# Antibody Fv variants against the molybdopterin synthase sulfur carrier subunit

The target is the molybdopterin synthase sulfur carrier subunit, a small protein that delivers sulfur during molybdenum cofactor synthesis.

Target sequence: MKIYARFFALYRERVGQTMVEMDLPEDATVADLVDDVLKRWPDFSPEPSKIVTAANKEYVKHTHVLEDGDEVAFIPPVSGGA

Starting Fv: VH: QVQLQESGPGLVKPSETLSLTCTVSGFSDSTFDDHWVRQAPGKGLEWLGVILYLGSAYYNTPFTSRLTISVDTSKNQFSLKLSSVTAADTAVYYCARDDVFEDVHWGQGTLVTVSS VL: EIVLTQSPDFQSVTPKEKVTITCRASQSVGLDLHWYQQKPDQSPKLLIKHVNRLESGIPSRFSGSGSGTDFTLTINSLEAEDAATYYCQQTNANTATFGQGTKLEIK

Computed backbone of the complex, before any changes:
């Protein structure tokens, strides 16, 4: 199953790419995707379970089950707020 | 819908600083990367730089000494300052936003002429 | 610096024909290659993001393909409204560049 991780801002800097294709087992969750991102980039986040994610332009929990071709955005933390 | 509009002087004298502001209106999530692009008359698109959501800026190599991009979150604006301009900096200047929840949005562009 | 070289620079084509525009990167850009359309006196319009992901509202006659350093925009059954200049753009690493453009005219 092919999943497309999107990276913005701080996460884009750490990955060096705006989108990466990830291969995941059928019925994998967002948590599984986060785990694979951290395997590839171990310094991606100090608290991986708190990474904010969005699938199909909607915020999703890490328990969300992925479908083939899904695009998942990794949303960096807001520091200082607006 | 998200809308972007460039504003600033249309005429700038050589050796002075070109200053533009992009005002963003409509729905825009807090996660986005903001770009400046220009196009000299009859020429192709030239990427100038980006300011990332957390305030880090990256510039196209020829502009690293002259270009500053900044953001004013309280006004939902981002800005370009290009110092020491010459006639070669005459172009249509575009702002653009790559938003996590919206497609890439472009301003209408504004012509800046560098002339005595 | 990553340079994008498009081919051809200019093409005059008949309606309903298939058009292919290529973009070659000086080094690998992964999936971070995009295609823009620009008509005279208009802002650039994103057609395809990340090689082959068609943007909302873009006709299905547009498609993209490629990987790494070699990329292609295809217009299947060209329409008169497709007369424009087309640019590839890469966003790999923390910068971006555009190709030099391909001007497409309709006979």
């Amino acid at each position: 199953m092919k999943i497309y991780a999107r990276f913005f801002a701080l996460y884009r800097e750490r990955v060096g790419q705006t989108m990466v294709e990830m291969d995941l087992p059928e019925d994998a969750t967002v948590a599984d995707l986060v785990d694979d991102v951290l395997k590839r980039w171990p310094d991606f986040s100090p608290e991986p379970s708190k990474i904010v994610t969005a699938a199909n332009k909607e915020y999703v929990k890490h328990t969300h089950v992925l479908e083939d071709g899904d695009e998942v955005a990794f949303i960096p933390p807001v520091s200082g707020g607006a | 819908q998200v809308q972007l509009q460039e504003s600033g002087p249309g005429l700038v004298k050589p050796s002075e600083t070109l200053s533009l502001t992009c005002t963003v209106s409509g729905f825009s999530d807090s996660t986005f990367d903001d770009h400046w692009v220009r196009q000299a008359p009859g020429k192709g698109l030239e990427w100038l730089g980006v300011i990332l959501y957390l305030g880090s800026a990256y510039y196209n190599t020829p502009f690293t000494s002259r270009l500053t991009i900044s953001v004013d979150t309280s006004k939902n604006q981002f800005s370009l300052k290009l110092s020491s301009v010459t006639a070669a900096d005459t172009a249509v200047y575009y702002c653009a936003r790559d938003d996590v929840f919206e497609d890439v949005h472009w301003g209408q562009g504004t012509l800046v002429t560098v002339s005595s | 610096e990553i340079v994008l070289t498009q081919s051809p620079d200019f093409q005059s084509v008949t309606p309903k024909e298939k058009v292919t525009i290529t973009c070659r990167a000086s080094q690998s850009v992964g999936l971070d290659l995009h295609w823009y359309q620009q008509k005279p006196d208009q802002s650039p319009k994103l057609l395809i993001k990340h090689v082959n992901r068609l943007e909302s509202g873009i006709p299905s006659r547009f498609s993209g393909s490629g990987s790494g350093t070699d990329f292609t925009l295809t217009i299947n059954s060209l329409e008169a409204e497709d007369a424009a200049t087309y640019y590839c753009q890469q966003t790999n690493a923390n910068t971006a560049t555009f190709g030099q453009g391909t001007k497409l005219e309709i006979k």

The site spans a helix (L10, R12, E13), strands (including Y4, R6, M19 and Y59) and loops (including F8, A9, G16 to T18, K57 and I75 to G80). Binder residues are marked HC or LC, for heavy or light chain, and unmarked residues are the target's. Numbering is sequential along each chain.

All structures and binding outcomes here are computed, not measured. Each design is built on the best one so far, called the template.

## HC D33F and HC F101V

HC D33 forms a salt bridge with R12 and hydrogen-bonds to the A9 backbone, while HC F101 rests against A54, K57, Y59 and I75. Against the target, this variant is predicted to perform far worse than the template. It cannot be placed reliably. Lost charge pairing, lost aromatic packing or both may be responsible.

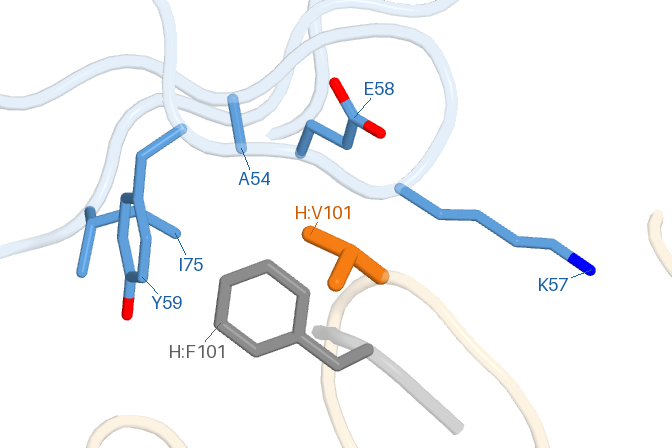
HC F101V near A54, K57, Y59 and I75, with the old side chain gray, the new one orange and target residues blue. Only one of the repeated predictions is pictured each time, with dashes for its possible hydrogen bonds; some don't hold up in repeat predictions, and the text doesn't count them.

## HC Y53I and LC N92L

HC Y53 lies against A9 and V78, and LC N92 grazes G16 and Q17. With both replaced, modelled binding drops. No dependable binding geometry emerges to show which replacement is at fault.

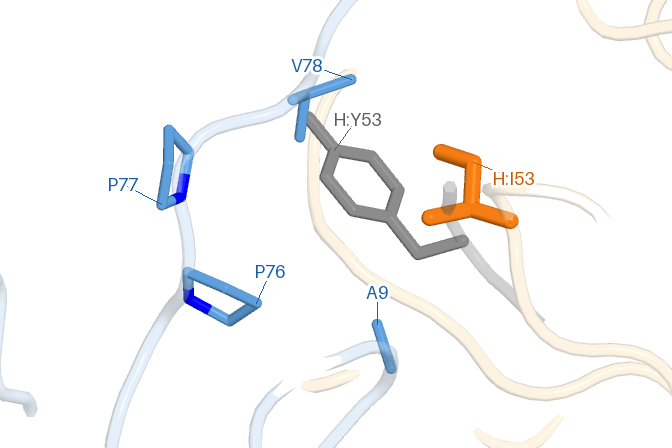
HC Y53I beside A9, P76, P77 and V78.

## LC L31Y

LC L31 sits against the strand residues Y4 and E21. The predicted grip of the tyrosine variant loosens sharply. Its placement is uncertain, but the larger ring may not fit where leucine does.

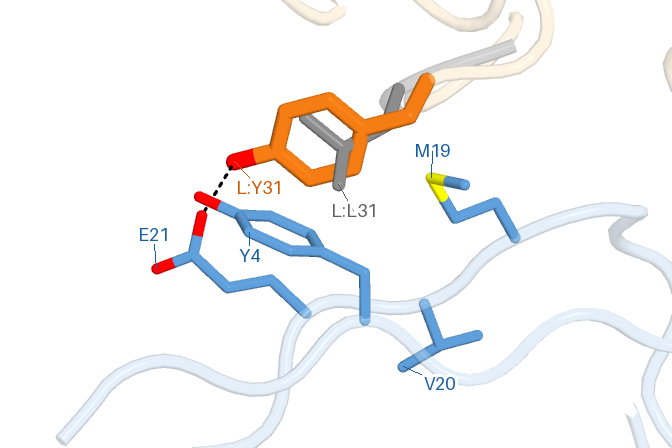
LC L31Y beside Y4, M19, V20 and E21.

## LC D32Q

LC D32 contacts Q17 and hydrogen-bonds to the T18 side chain and the T18 and M19 backbones. With the template as the baseline, glutamine keeps predicted affinity about level and is not carried forward. It retains only the Q17 contact and M19 bond. LC H50 gains a hydrogen bond to T18, which may compensate.

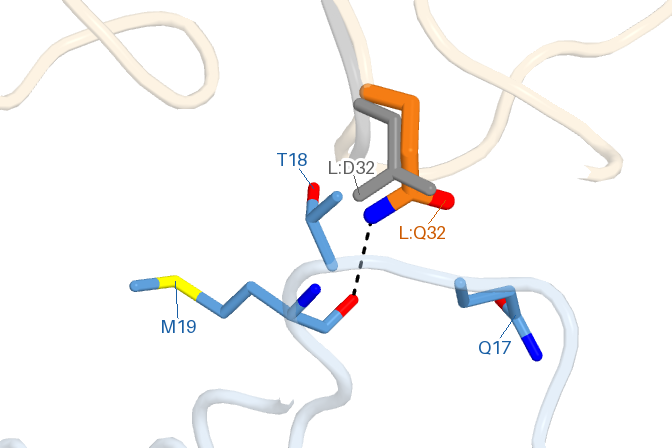
LC D32Q beside Q17, T18 and M19.

## LC T91S

LC T91 hydrogen-bonds to T18 and, through its own backbone, to R12. The serine variant is predicted to perform far worse than the template. Its contacts cannot be assigned. Serine keeps the hydroxyl, so threonine's methyl group may matter for filling space or orienting that hydroxyl.

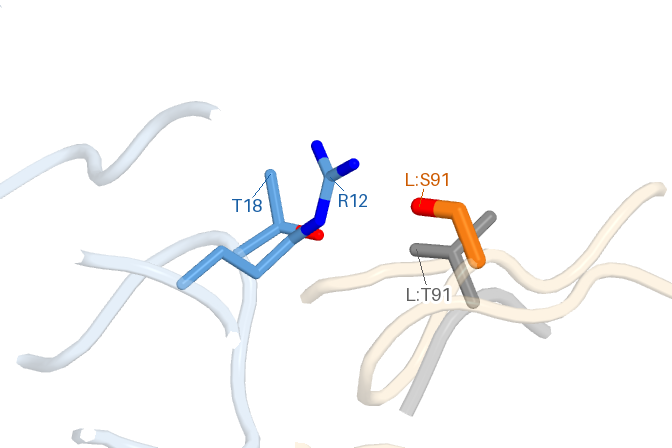
LC T91S beside R12 and T18.

## HC L54G and HC F101L

HC L54 leans on L10, and HC F101 covers A54, K57, Y59 and I75. With both made smaller, modelled binding holds roughly steady, and the template stays. HC G54 brushes S79, while HC L101 keeps only K57 and Y59. The contacts do not explain why these losses are tolerated.

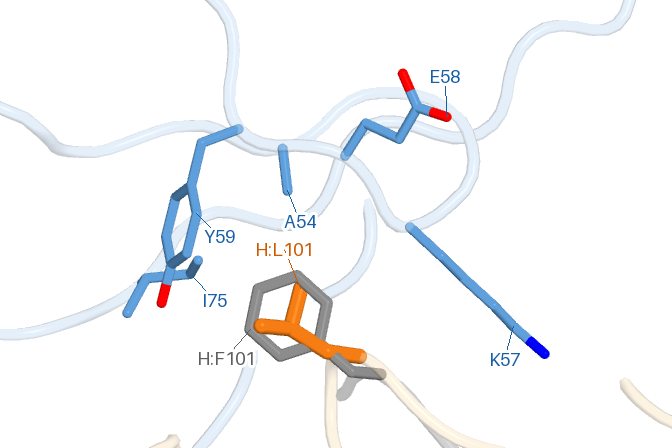
HC F101L beside A54, K57, Y59 and I75.

## HC D99G and LC A93G

HC D99, in CDR-H3, only skims F8, and LC A93, in CDR-L3, shares a backbone hydrogen bond with G16. The predicted grip of this variant tightens, and it becomes the template. HC G99 lightly touches R6 and F8, while LC G93 keeps the G16 bond and adds one from its backbone to R12. Glycine's flexibility may help either loop settle, though this design cannot separate the two.

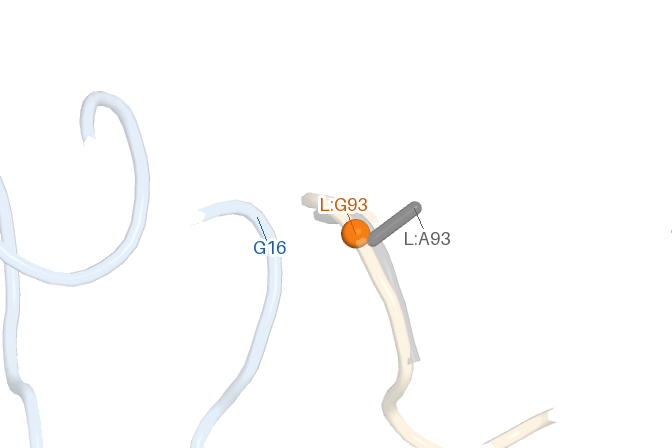
LC A93G beside G16.

## HC G99D

This replacement restores aspartate at HC G99, which lies at the edge of R6 and F8. Relative to the template, it lowers predicted affinity. Aspartate makes the same faint contacts, so the cost may come from its charge or from reduced backbone freedom. Because LC G93 remains, the comparison shows that HC G99 contributes in its own right.

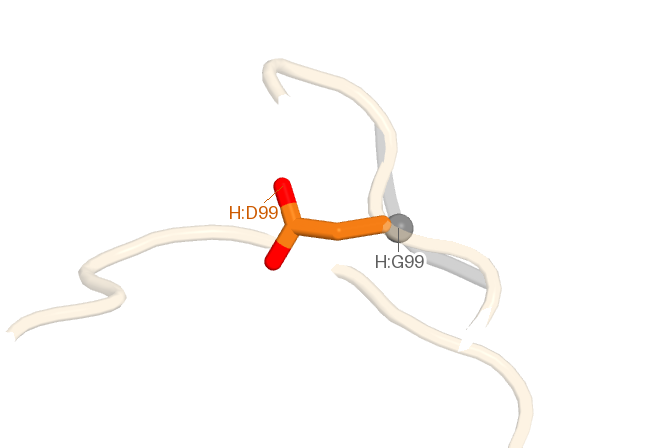
HC G99D, with no target residue close enough to be drawn.

## LC L31D and LC T91W

LC L31 now rests on Y4 and M19, and LC T91 bonds to R12 and T18. Against the target, this variant is predicted to fare far worse than the template. No reliable complex results. A charge on a largely nonpolar patch and a bulky indole in place of threonine are both plausible causes.

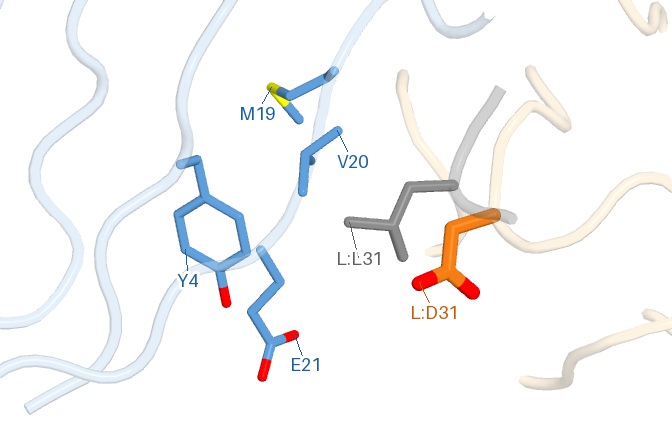
LC L31D beside Y4, M19, V20 and E21.

## HC F101L

HC F101, still against A54, K57, Y59 and I75, is now replaced alone. Binding drops, according to the model. Leucine loses A54 and I75, suggesting that the ring spans this patch better. The earlier neutral result could reflect compensation by HC L54G or the different template.

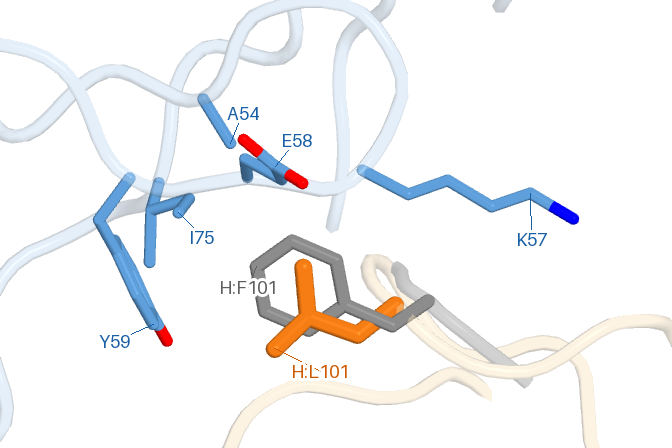
HC F101L with A54, K57, E58, Y59 and I75.

## LC L31Y with HC G99 and LC G93 in place

Tyrosine again replaces LC L31, which here contacts Y4 and M19. The variant's computed grip loosens. The ring lies against E21 and hydrogen-bonds to it, but leaves Y4 and M19. The polar contact apparently does not repay the loss of leucine's fit.

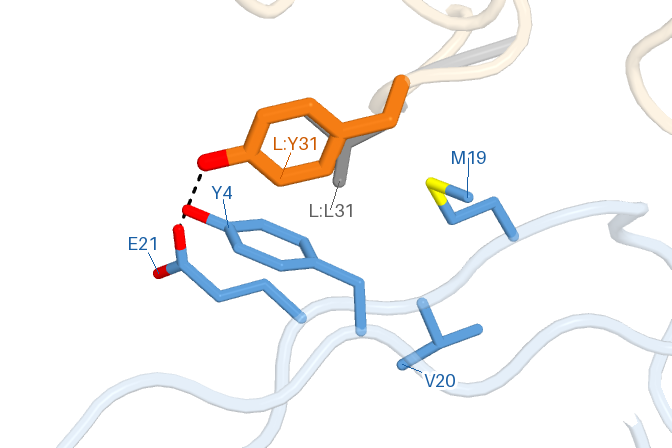
LC L31Y with Y4, M19, V20 and E21.

## HC T31L

HC T31, in CDR-H1, sits against P76. With the template as the baseline, leucine greatly lowers predicted affinity. It contacts I75 instead, so a longer, wholly nonpolar side chain may fit poorly beside this target loop.

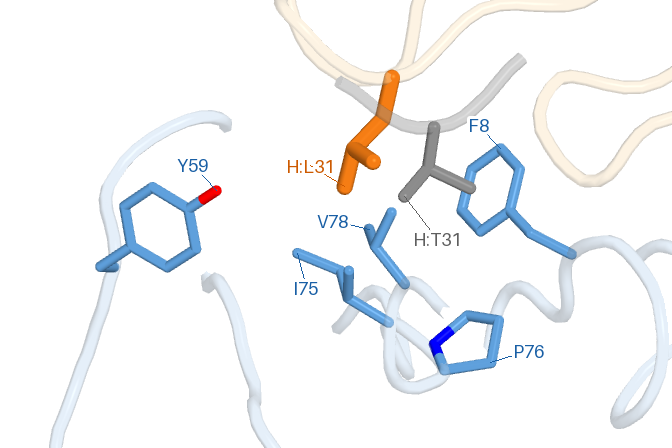
HC T31L beside F8, Y59, I75, P76 and V78.

## LC N92Y

LC N92, in CDR-L3, makes only glancing contact with G16 and Q17. The tyrosine variant is predicted to perform better than the template and takes its place. LC Y92 packs against Q17, while LC T91 loses its hydrogen bond to T18. The broad ring probably covers surface that asparagine leaves open.

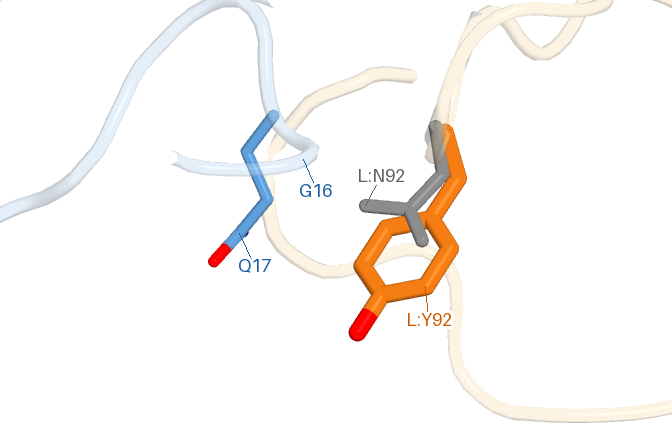
LC N92Y beside G16 and Q17.

## HC Y53I and LC G93W

HC Y53 contacts V78, and LC G93 bonds backbone to backbone with G16. With both replaced, modelled binding falls. Both contacts survive, and LC W93 adds packing on G16, so the contacts do not explain the decline. HC Y53I features in both this design and an earlier weaker one, but is isolated in neither.

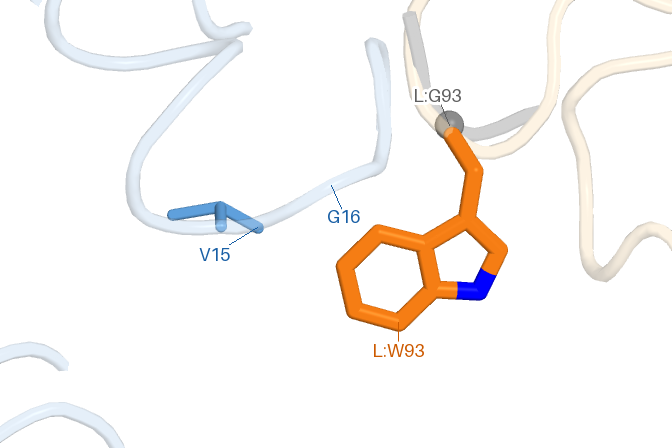
LC G93W beside V15 and G16.

## HC S56H and LC H50M

HC S56 hydrogen-bonds to E13, while LC H50 bonds to T18 and lies against M19. The predicted grip of this variant loosens greatly. Its binding geometry is unresolved. Methionine cannot reproduce histidine's hydrogen bond, and HC H56 may crowd E13, so either could contribute.

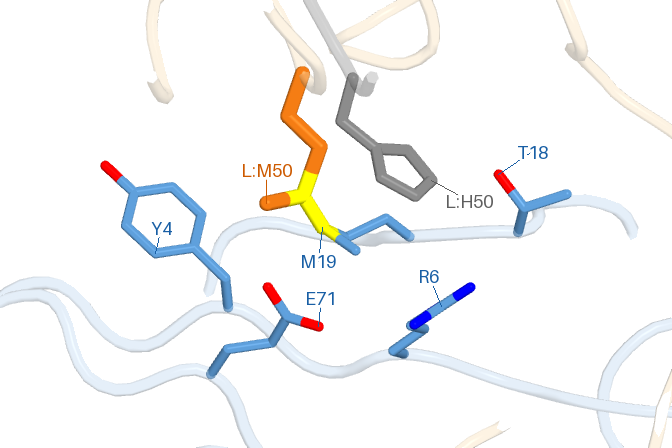
LC H50M beside Y4, R6, T18, M19 and E71.

## HC G55R

HC G55, in CDR-H2, has no lasting contact with the target. Arginine raises predicted affinity above that of the template and is carried forward. It lies along A9, L10 and E13 and forms a salt bridge with E13, which loses its bond to HC S56. The HC V100 backbone also gains a bond to R6. Arginine likely suits this helix by pairing a long nonpolar stem with a positive tip.

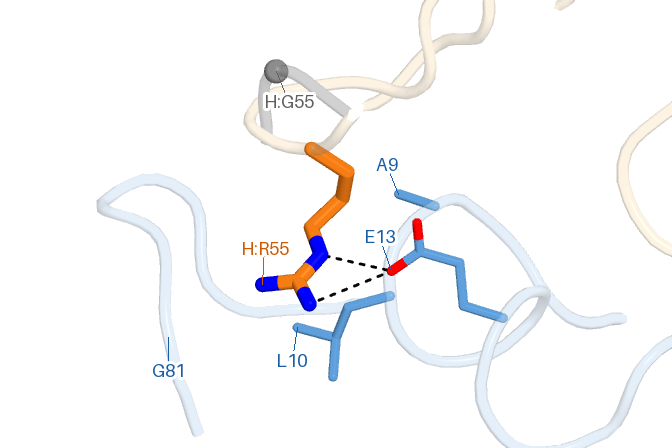
HC G55R beside A9, L10, E13 and G81.

## HC R55L

Leucine replaces HC R55, which covers A9 and L10 and pairs with E13. Against the target, this variant is predicted to perform worse than the template. It keeps A9 and L10 but loses E13, suggesting that reaching the glutamate is part of arginine's advantage.

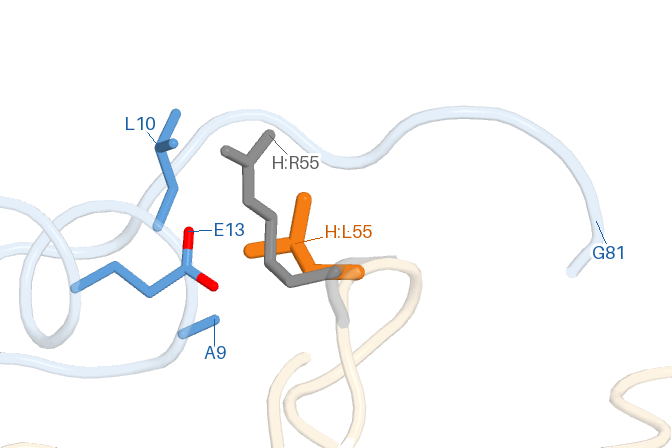
HC R55L beside A9, L10, E13 and G81.

## HC G55R, HC D99G, LC N92Y and LC A93G together

The best design in the series carries these four replacements. It is predicted to bind far better than the starting Fv, and its interface is modelled with confidence.

Final Fv: VH: QVQLQESGPGLVKPSETLSLTCTVSGFSDSTFDDHWVRQAPGKGLEWLGVILYLRSAYYNTPFTSRLTISVDTSKNQFSLKLSSVTAADTAVYYCARDGVFEDVHWGQGTLVTVSS VL: EIVLTQSPDFQSVTPKEKVTITCRASQSVGLDLHWYQQKPDQSPKLLIKHVNRLESGIPSRFSGSGSGTDFTLTINSLEAEDAATYYCQQTYGNTATFGQGTKLEIK

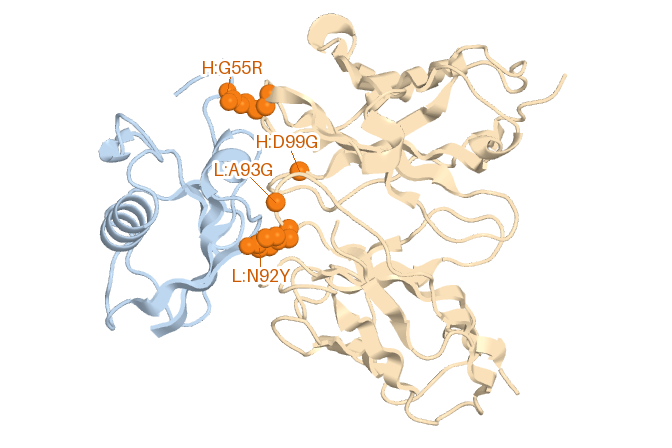
The whole final complex, with the target pale blue, the binder pale orange and side chains that differ from the start as orange spheres.

At the target's helix, the predictions favor complementary charge, with HC R55 facing E13 and HC D33 facing R12. HC D103 with K57 and LC R53 with E71 also form salt bridges, though neither is varied here.

For packing, they favor aromatic rings at HC 101, over A54, K57 and Y59, and at LC 92, against Q17. Leucine suits LC 31 on the strands, threonine suits HC 31 and LC 91, and glycine suits HC 99. HC Y53, LC H50 and LC G93 also hold the interface, but they, like HC D33, are tested only in paired replacements.

The predictions argue against tyrosine at LC 31, leucine at HC 31 or HC 55, shrinking HC F101 alone, and even the conservative LC T91S. An added hydrogen bond or a larger side chain appears to be a poor trade where it displaces packing that already fits.